Changing a minibinder against a Parvarchaeum archease

The target was an archease domain-containing protein from Parvarchaeum, possibly a single domain of it: MERYILLKDEATADIAFIAYGKNVNQMFENAARAVYDIMINKNKVKGDIPIKFKVSSDSFESLLVKFINKILLYKDYKHIVIPMINVNIKEDYTLYCTAKGEKLTKLKDYFIADVKAVTMHELKIKKRKGLIECKVVLDI

The starting design was a 64-residue minibinder: MALTKKQKEIKKLDKELDRLDKKLDRYAALGKKATPEEKAEAVKVLDRQPAVAWRYAEVAELPD

The site spanned a target helix bearing K70, L73, Y74, Y77 and K78, and neighbouring strands bearing K52, F53, K54 and Y96. The binder met it with two helices and their connecting loop, setting nonpolar side chains against the target's leucine and tyrosines. Nothing here was measured; every structure and outcome is a prediction. Changes always refer to binder residues.

Round 1. The L46H variant's engagement with the target likely faded sharply. L46, in the binder's second helix, had nestled against target L73, Y74 and K78, whereas the histidine variant could not be placed reliably. A polar ring probably suited this greasy patch poorly. The starting design was kept.

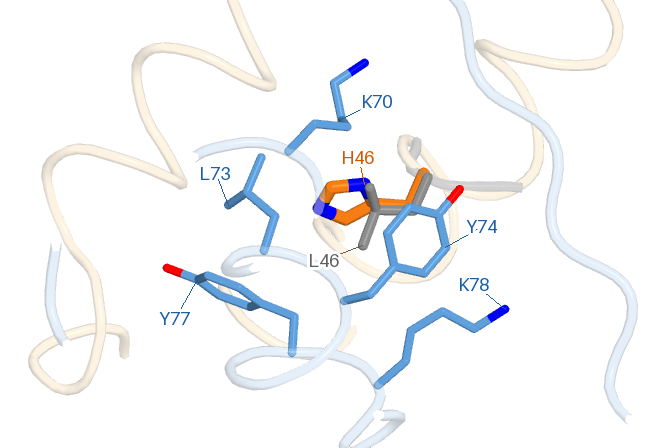
L46H, laid onto the earlier pose, near target L73, Y74 and K78, with the old side chain gray, the new one orange and target residues blue. Each close-up shows one of several predicted models, with close polar atoms joined by dashes; the description keeps to bonds found in a majority of the models.

Round 2. The binder bearing K39I+A57S was predicted to stick far better than the starting design. In the second helix, I39 lay against target Y77 as lysine had, plausibly giving the ring a better nonpolar partner. S57 gave up alanine's contact with target Y96 and only grazed K52. Binder D14 and D18 also gained salt bridges to target K54. Neither change could be credited alone, and both were carried forward.

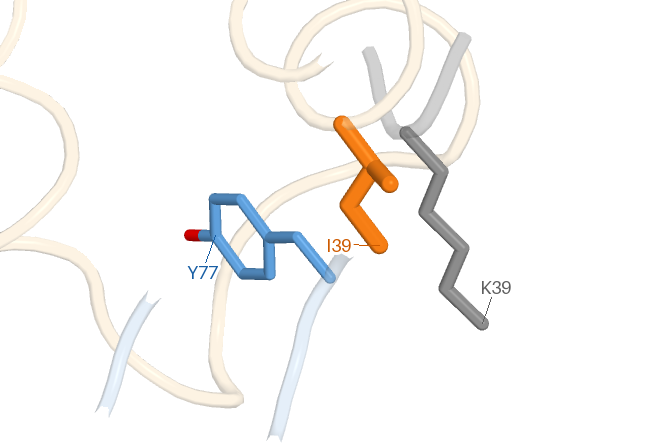
K39I beside target Y77.

Round 3. Put simply, D21E+A53D made the binder stick much less tightly in the prediction, leaving no dependable pose. D21, in the first helix, had touched target V55, hydrogen-bonded to the S56 backbone and paired with K66. A53, in the second, had rested on target K52. Glutamate's extra length or a charge crowded into alanine's place could have been responsible. Both were dropped.

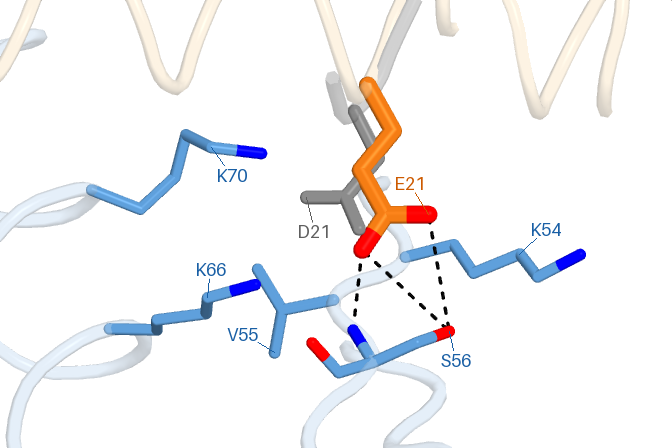
D21E with target V55, S56 and K66.

Round 4. The L30I variant, set against the best design so far, was computed to be an equivalent binder. Both side chains, at the end of the first helix, merely brushed target Y77, so their shape probably mattered little. Binder K32 gained a contact with target K116, but the change was not kept.

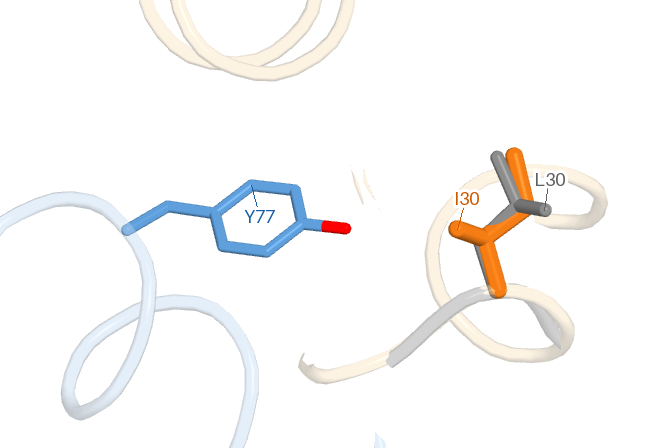
L30I near target Y77.

Round 5. The D14Q+D25A+I39K variant's engagement likely weakened greatly. In the first helix, Q14 reduced a salt bridge with target K54 to a hydrogen bond, and A25 forfeited the salt bridge to target K66. K39 still lay on target Y77, but binder D18 also lost its pairing with K54. Removing acids and adding a base plausibly disfavored this lysine-rich surface, though the changes were not separated. None was retained.

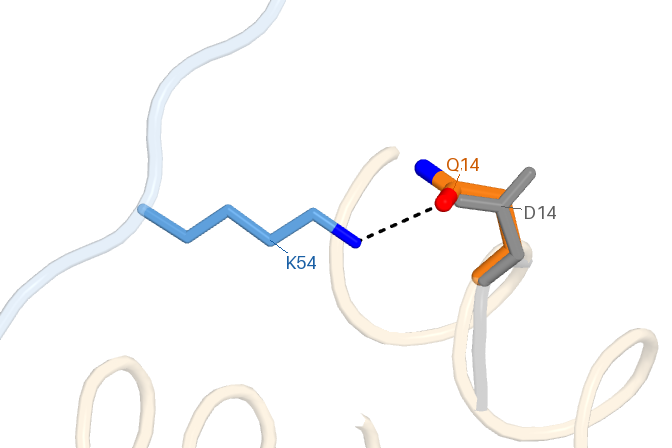
D14Q beside target K54, with the old binder laid onto the new pose.

Round 6. The binder bearing E37K+Q49E+W54V was expected to stick better than the best design so far. All three lay in the second helix, where position 37 had no lasting target contact either way. E49 stayed against target F53, lost a hydrogen bond to the K54 backbone and turned one with K70 into a salt bridge. V54 only skimmed target K52, where tryptophan had covered K52 and T98. The new charge pair was a plausible, untested explanation. All three were carried forward.

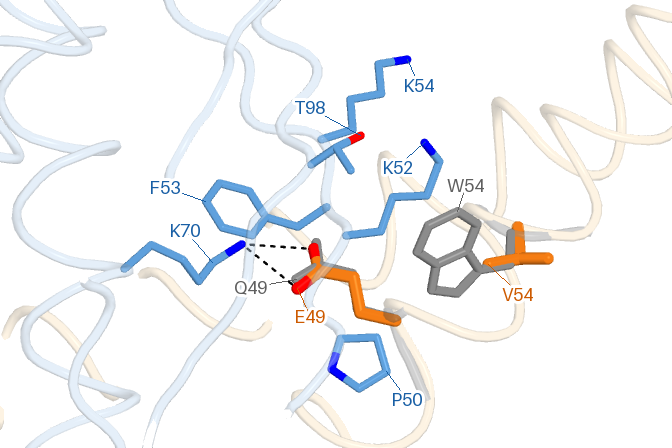
Q49E and W54V with target K52, F53, K54, K70 and T98.

Round 7. L17I+I39V made the binder's predicted hold much looser, and no trustworthy pose emerged. L17, in the first helix, had leaned on target K54, and I39 on target Y77. Isoleucine branches nearer the backbone than leucine, and valine is shorter than isoleucine, so either could have spoiled a close fit. The pair was discarded.

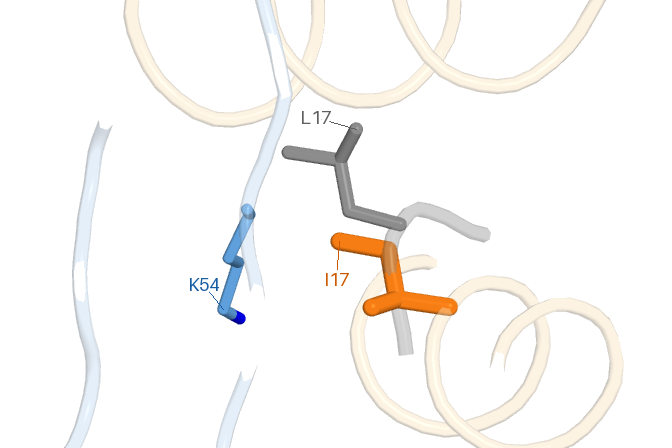
L17I beside target K54.

Round 8. The L30F+P50H variant was modelled as about equal to the best design so far. F30 remained at the fringe of target Y77. In the second helix, proline had scarcely reached target K52 and Y74, whereas H50 lay against target P50 and I51 and hydrogen-bonded to the K52 backbone. Binder L46 lost touch with target L73, however. The pair was not kept.

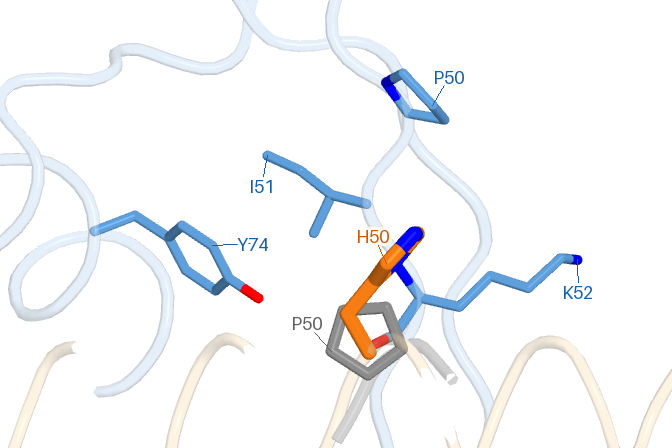
P50H with target P50, I51, K52 and Y74.

Round 9. The Y27F+K32E variant's engagement likely fell steeply. F27, in the first helix, preserved tyrosine's packing and backbone hydrogen bond with target Y77. K32, in the loop, had formed salt bridges with target D76 and D114 and touched K116, despite the like charge of nearby K75. E32 held none of these contacts, and binder G31 lost its backbone bond to Y77. Charge reversal beside the target's acids was the likelier cause. Both were dropped.

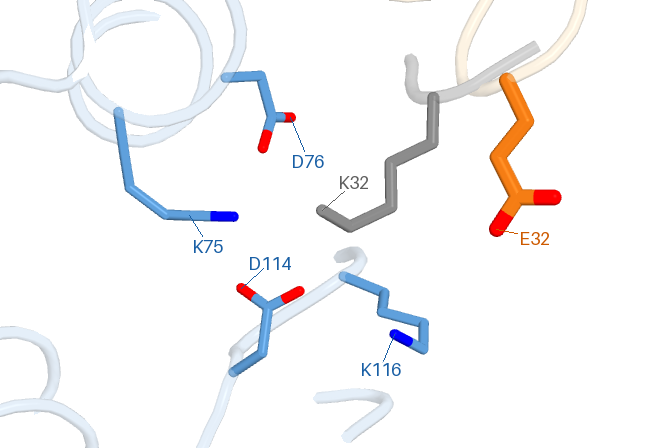
K32E with target K75, D76, D114 and K116.

Round 10. The binder bearing A28I+S57A was predicted to stick about as well as the best design so far. I28, in the first helix, extended alanine's contact with target N69 to K70, while position 57 still only grazed target K52. Binder Y27 gained contact with target L73 as L24 and L46 lost it, suggesting that packing was merely redistributed. Neither change was adopted.

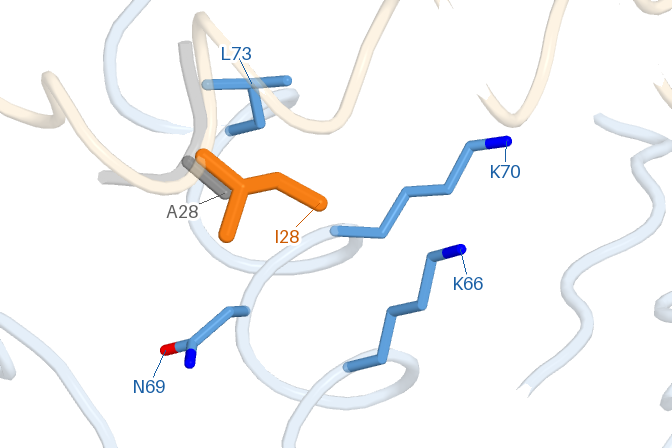
A28I with target N69, K70 and L73.

Round 11. G31I+L46G made the binder stick far less tightly in the model, with no reliable pose. G31 had hydrogen-bonded through its backbone to target Y77, in a loop shape that isoleucine might not allow. Glycine at 46 removed the side chain that had met target L73, Y74 and K78, and could also have loosened the helix. Both were rejected.

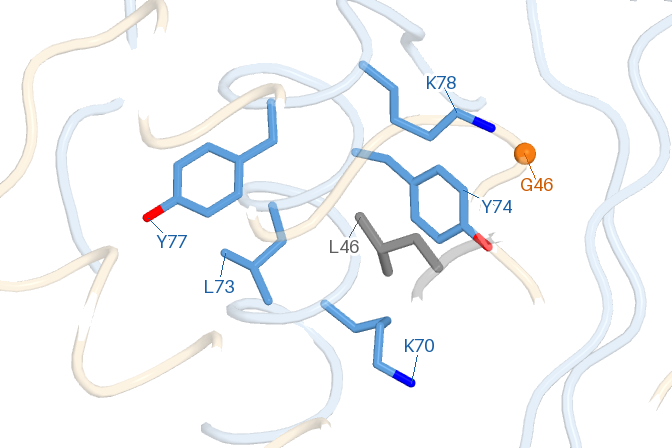
L46G, laid onto the earlier pose, near target L73, Y74 and K78.

Round 12. The P50H variant, set against the best design so far, was a stronger predicted binder. Histidine again replaced proline's glancing contacts with packing on target P50 and I51 and a hydrogen bond to the K52 backbone. Its ring probably reached a strand edge that proline could not bond to. L30F might have masked this benefit in round 8, though its own contacts did not show how. P50H was carried forward.

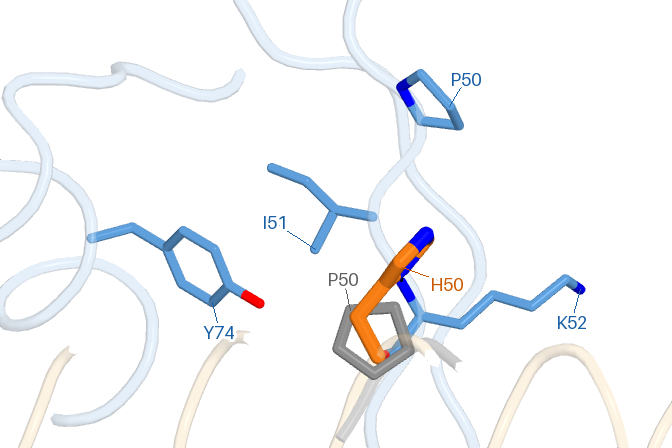
P50H with target P50, I51, K52 and Y74.

Round 13. The D21Q variant's engagement likely remained steady. Glutamine kept aspartate's contact with target V55 and its bond to the S56 backbone, and traded the K66 salt bridge for further hydrogen bonding to S56. Neither a negative charge nor a short side chain therefore seemed essential here, which cast more suspicion on A53D in round 3. D21 stayed.

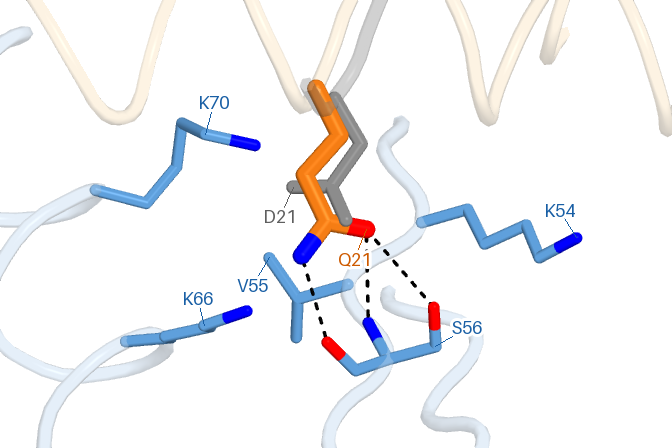
D21Q with target V55, S56 and K66.

Round 14. The binder bearing L24F+L46F+V54P was expected to stick worse than the best design so far. F24, in the first helix, kept target K70 but lost L73. F46 added L73 to its contacts with Y74 and K78, and P54 settled on target K52. Meanwhile binder H50 lost its packing on target P50 and I51. Bulky rings or a helix-distorting proline might have displaced it. All three were dropped.

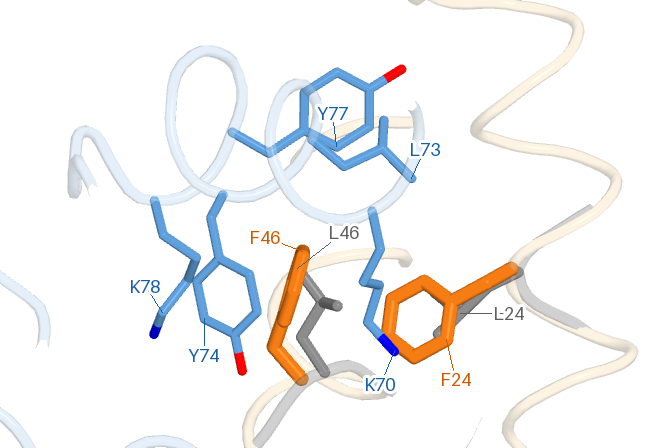
L46F and L24F with target K70, L73, Y74 and K78.

Round 15. Put simply, I39T+L46V+Y56W lowered the binder's predicted grip. These second-helix positions kept their partners on the target: Y77 for T39, Y74 and K78 for V46, and Y96 for W56. Threonine and valine offered less nonpolar surface, possibly loosening the fit, and binder D21 lost its bond to the target S56 backbone. No single cause was isolated, and none of the changes was kept.

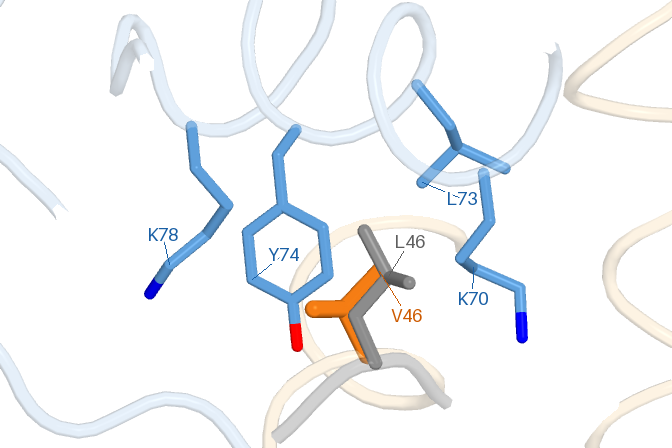
L46V with target L73, Y74 and K78.

Round 16. The K32S+E49D variant, set against the best design so far, was computed to be a much weaker binder. S32 lost lysine's salt bridges to target D76 and D114, and binder G31 again lost its bond to target Y77. The shorter D49 still paired with target K70 but no longer touched F53. Together with round 9, this suggested that the loop needed its positive charge, although D49 could have contributed. Both were discarded.

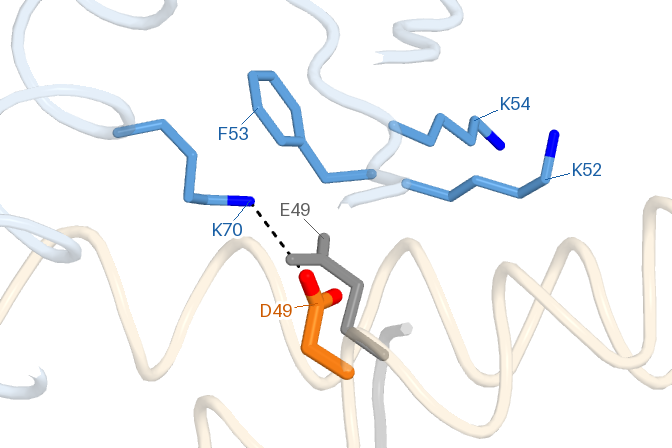
E49D with target F53 and K70.

Round 17. The D18E+K32R+Y56F variant's engagement likely stayed about level. E18, in the first helix, kept the salt bridge to target K54 and added a hydrogen bond to S56. R32 retained the pairing with target D76 and D114 and also bonded to the V115 backbone. F56 lay on target Y96 as tyrosine had. Preserving each charge and the aromatic ring apparently sufficed. The set was not adopted.

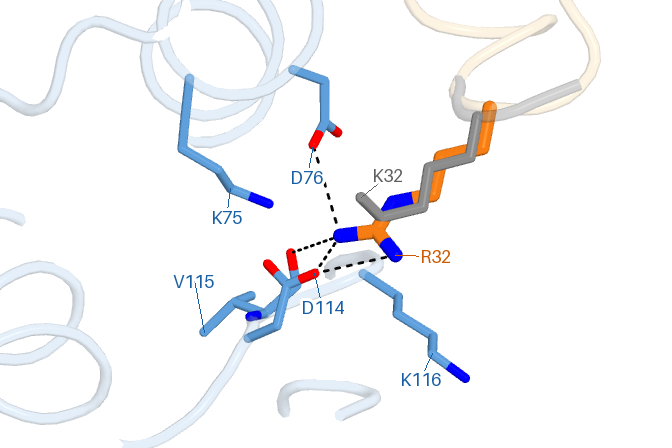
K32R with target D76, D114, V115 and K116.

Round 18. The binder bearing L46I+V54M was predicted to stick worse than the best design so far. I46 touched target L73 as well as Y74 and K78, and M54 lay more fully on target K52. Elsewhere, binder A28 lost target N69 and binder K32 lost target K116. The contacts gave no clear explanation, though every variant replacing L46 had fared worse, hinting that leucine's shape mattered. Both were dropped.

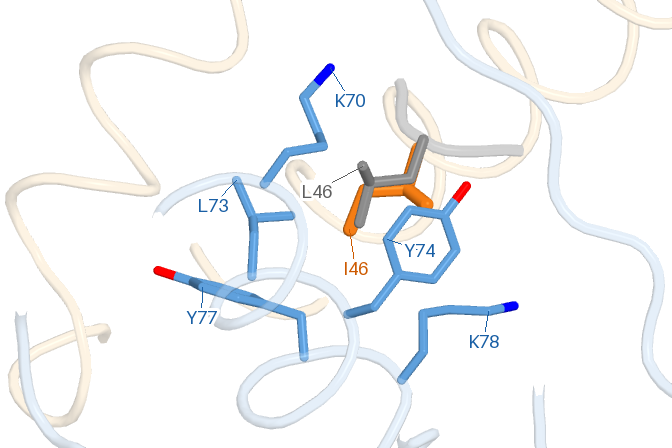
L46I with target L73, Y74 and K78.

Round 19. V54A left the binder sticking much as before in the prediction. Alanine, like valine, only skimmed target K52, suggesting that valine's extra bulk did little at the interface. V54 stayed.

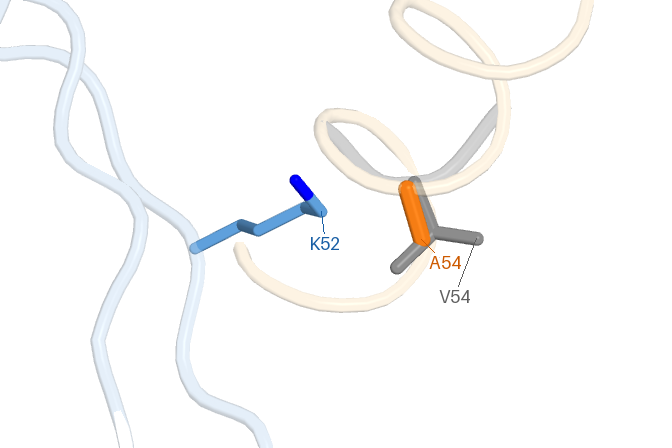
V54A near target K52.

The overall best design came from round 12, carried E37K+K39I+Q49E+P50H+W54V+A57S, and was predicted to bind far better than the start, with a confidently modelled interface: MALTKKQKEIKKLDKELDRLDKKLDRYAALGKKATPKEIAEAVKVLDREHAVAVRYSEVAELPD

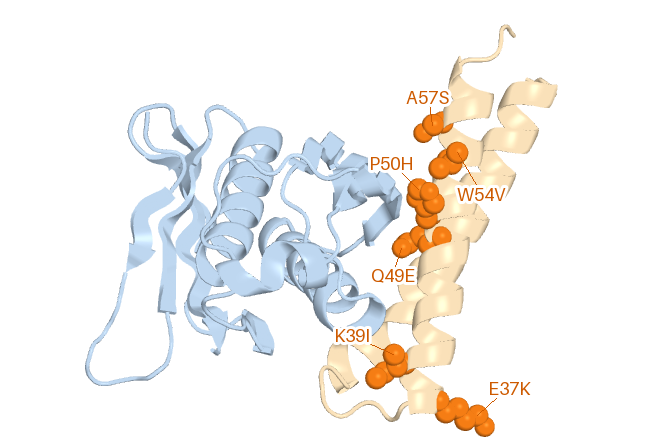
The whole final complex, with the target pale blue, the binder pale orange and side chains that differ from the start as orange spheres.

The predictions favored a nonpolar center on the target helix: binder L46 against Y74 and K78, L24 against K70 and L73, and Y27 and I39 against Y77, which the G31 backbone also engaged. Around it they favored complementary charges, with acids at binder positions 14, 18, 25, 47 and 49 facing target K54, K66, K78 and K70, and lysine or arginine at 32 facing target D76 and D114. Along the target strand, they favored histidine at 50 and accepted aspartate or glutamine at 21, while binder positions 30 and 54 tolerated modest swaps.

The predictions disfavored replacing L46, removing the positive charge at 32, stripping acids from the first helix, putting a smaller or polar residue at 39, and changing L17, G31 or A53 in the ways tried. Of these warnings, only histidine at 46 was tested alone; the rest were inferred from combined changes.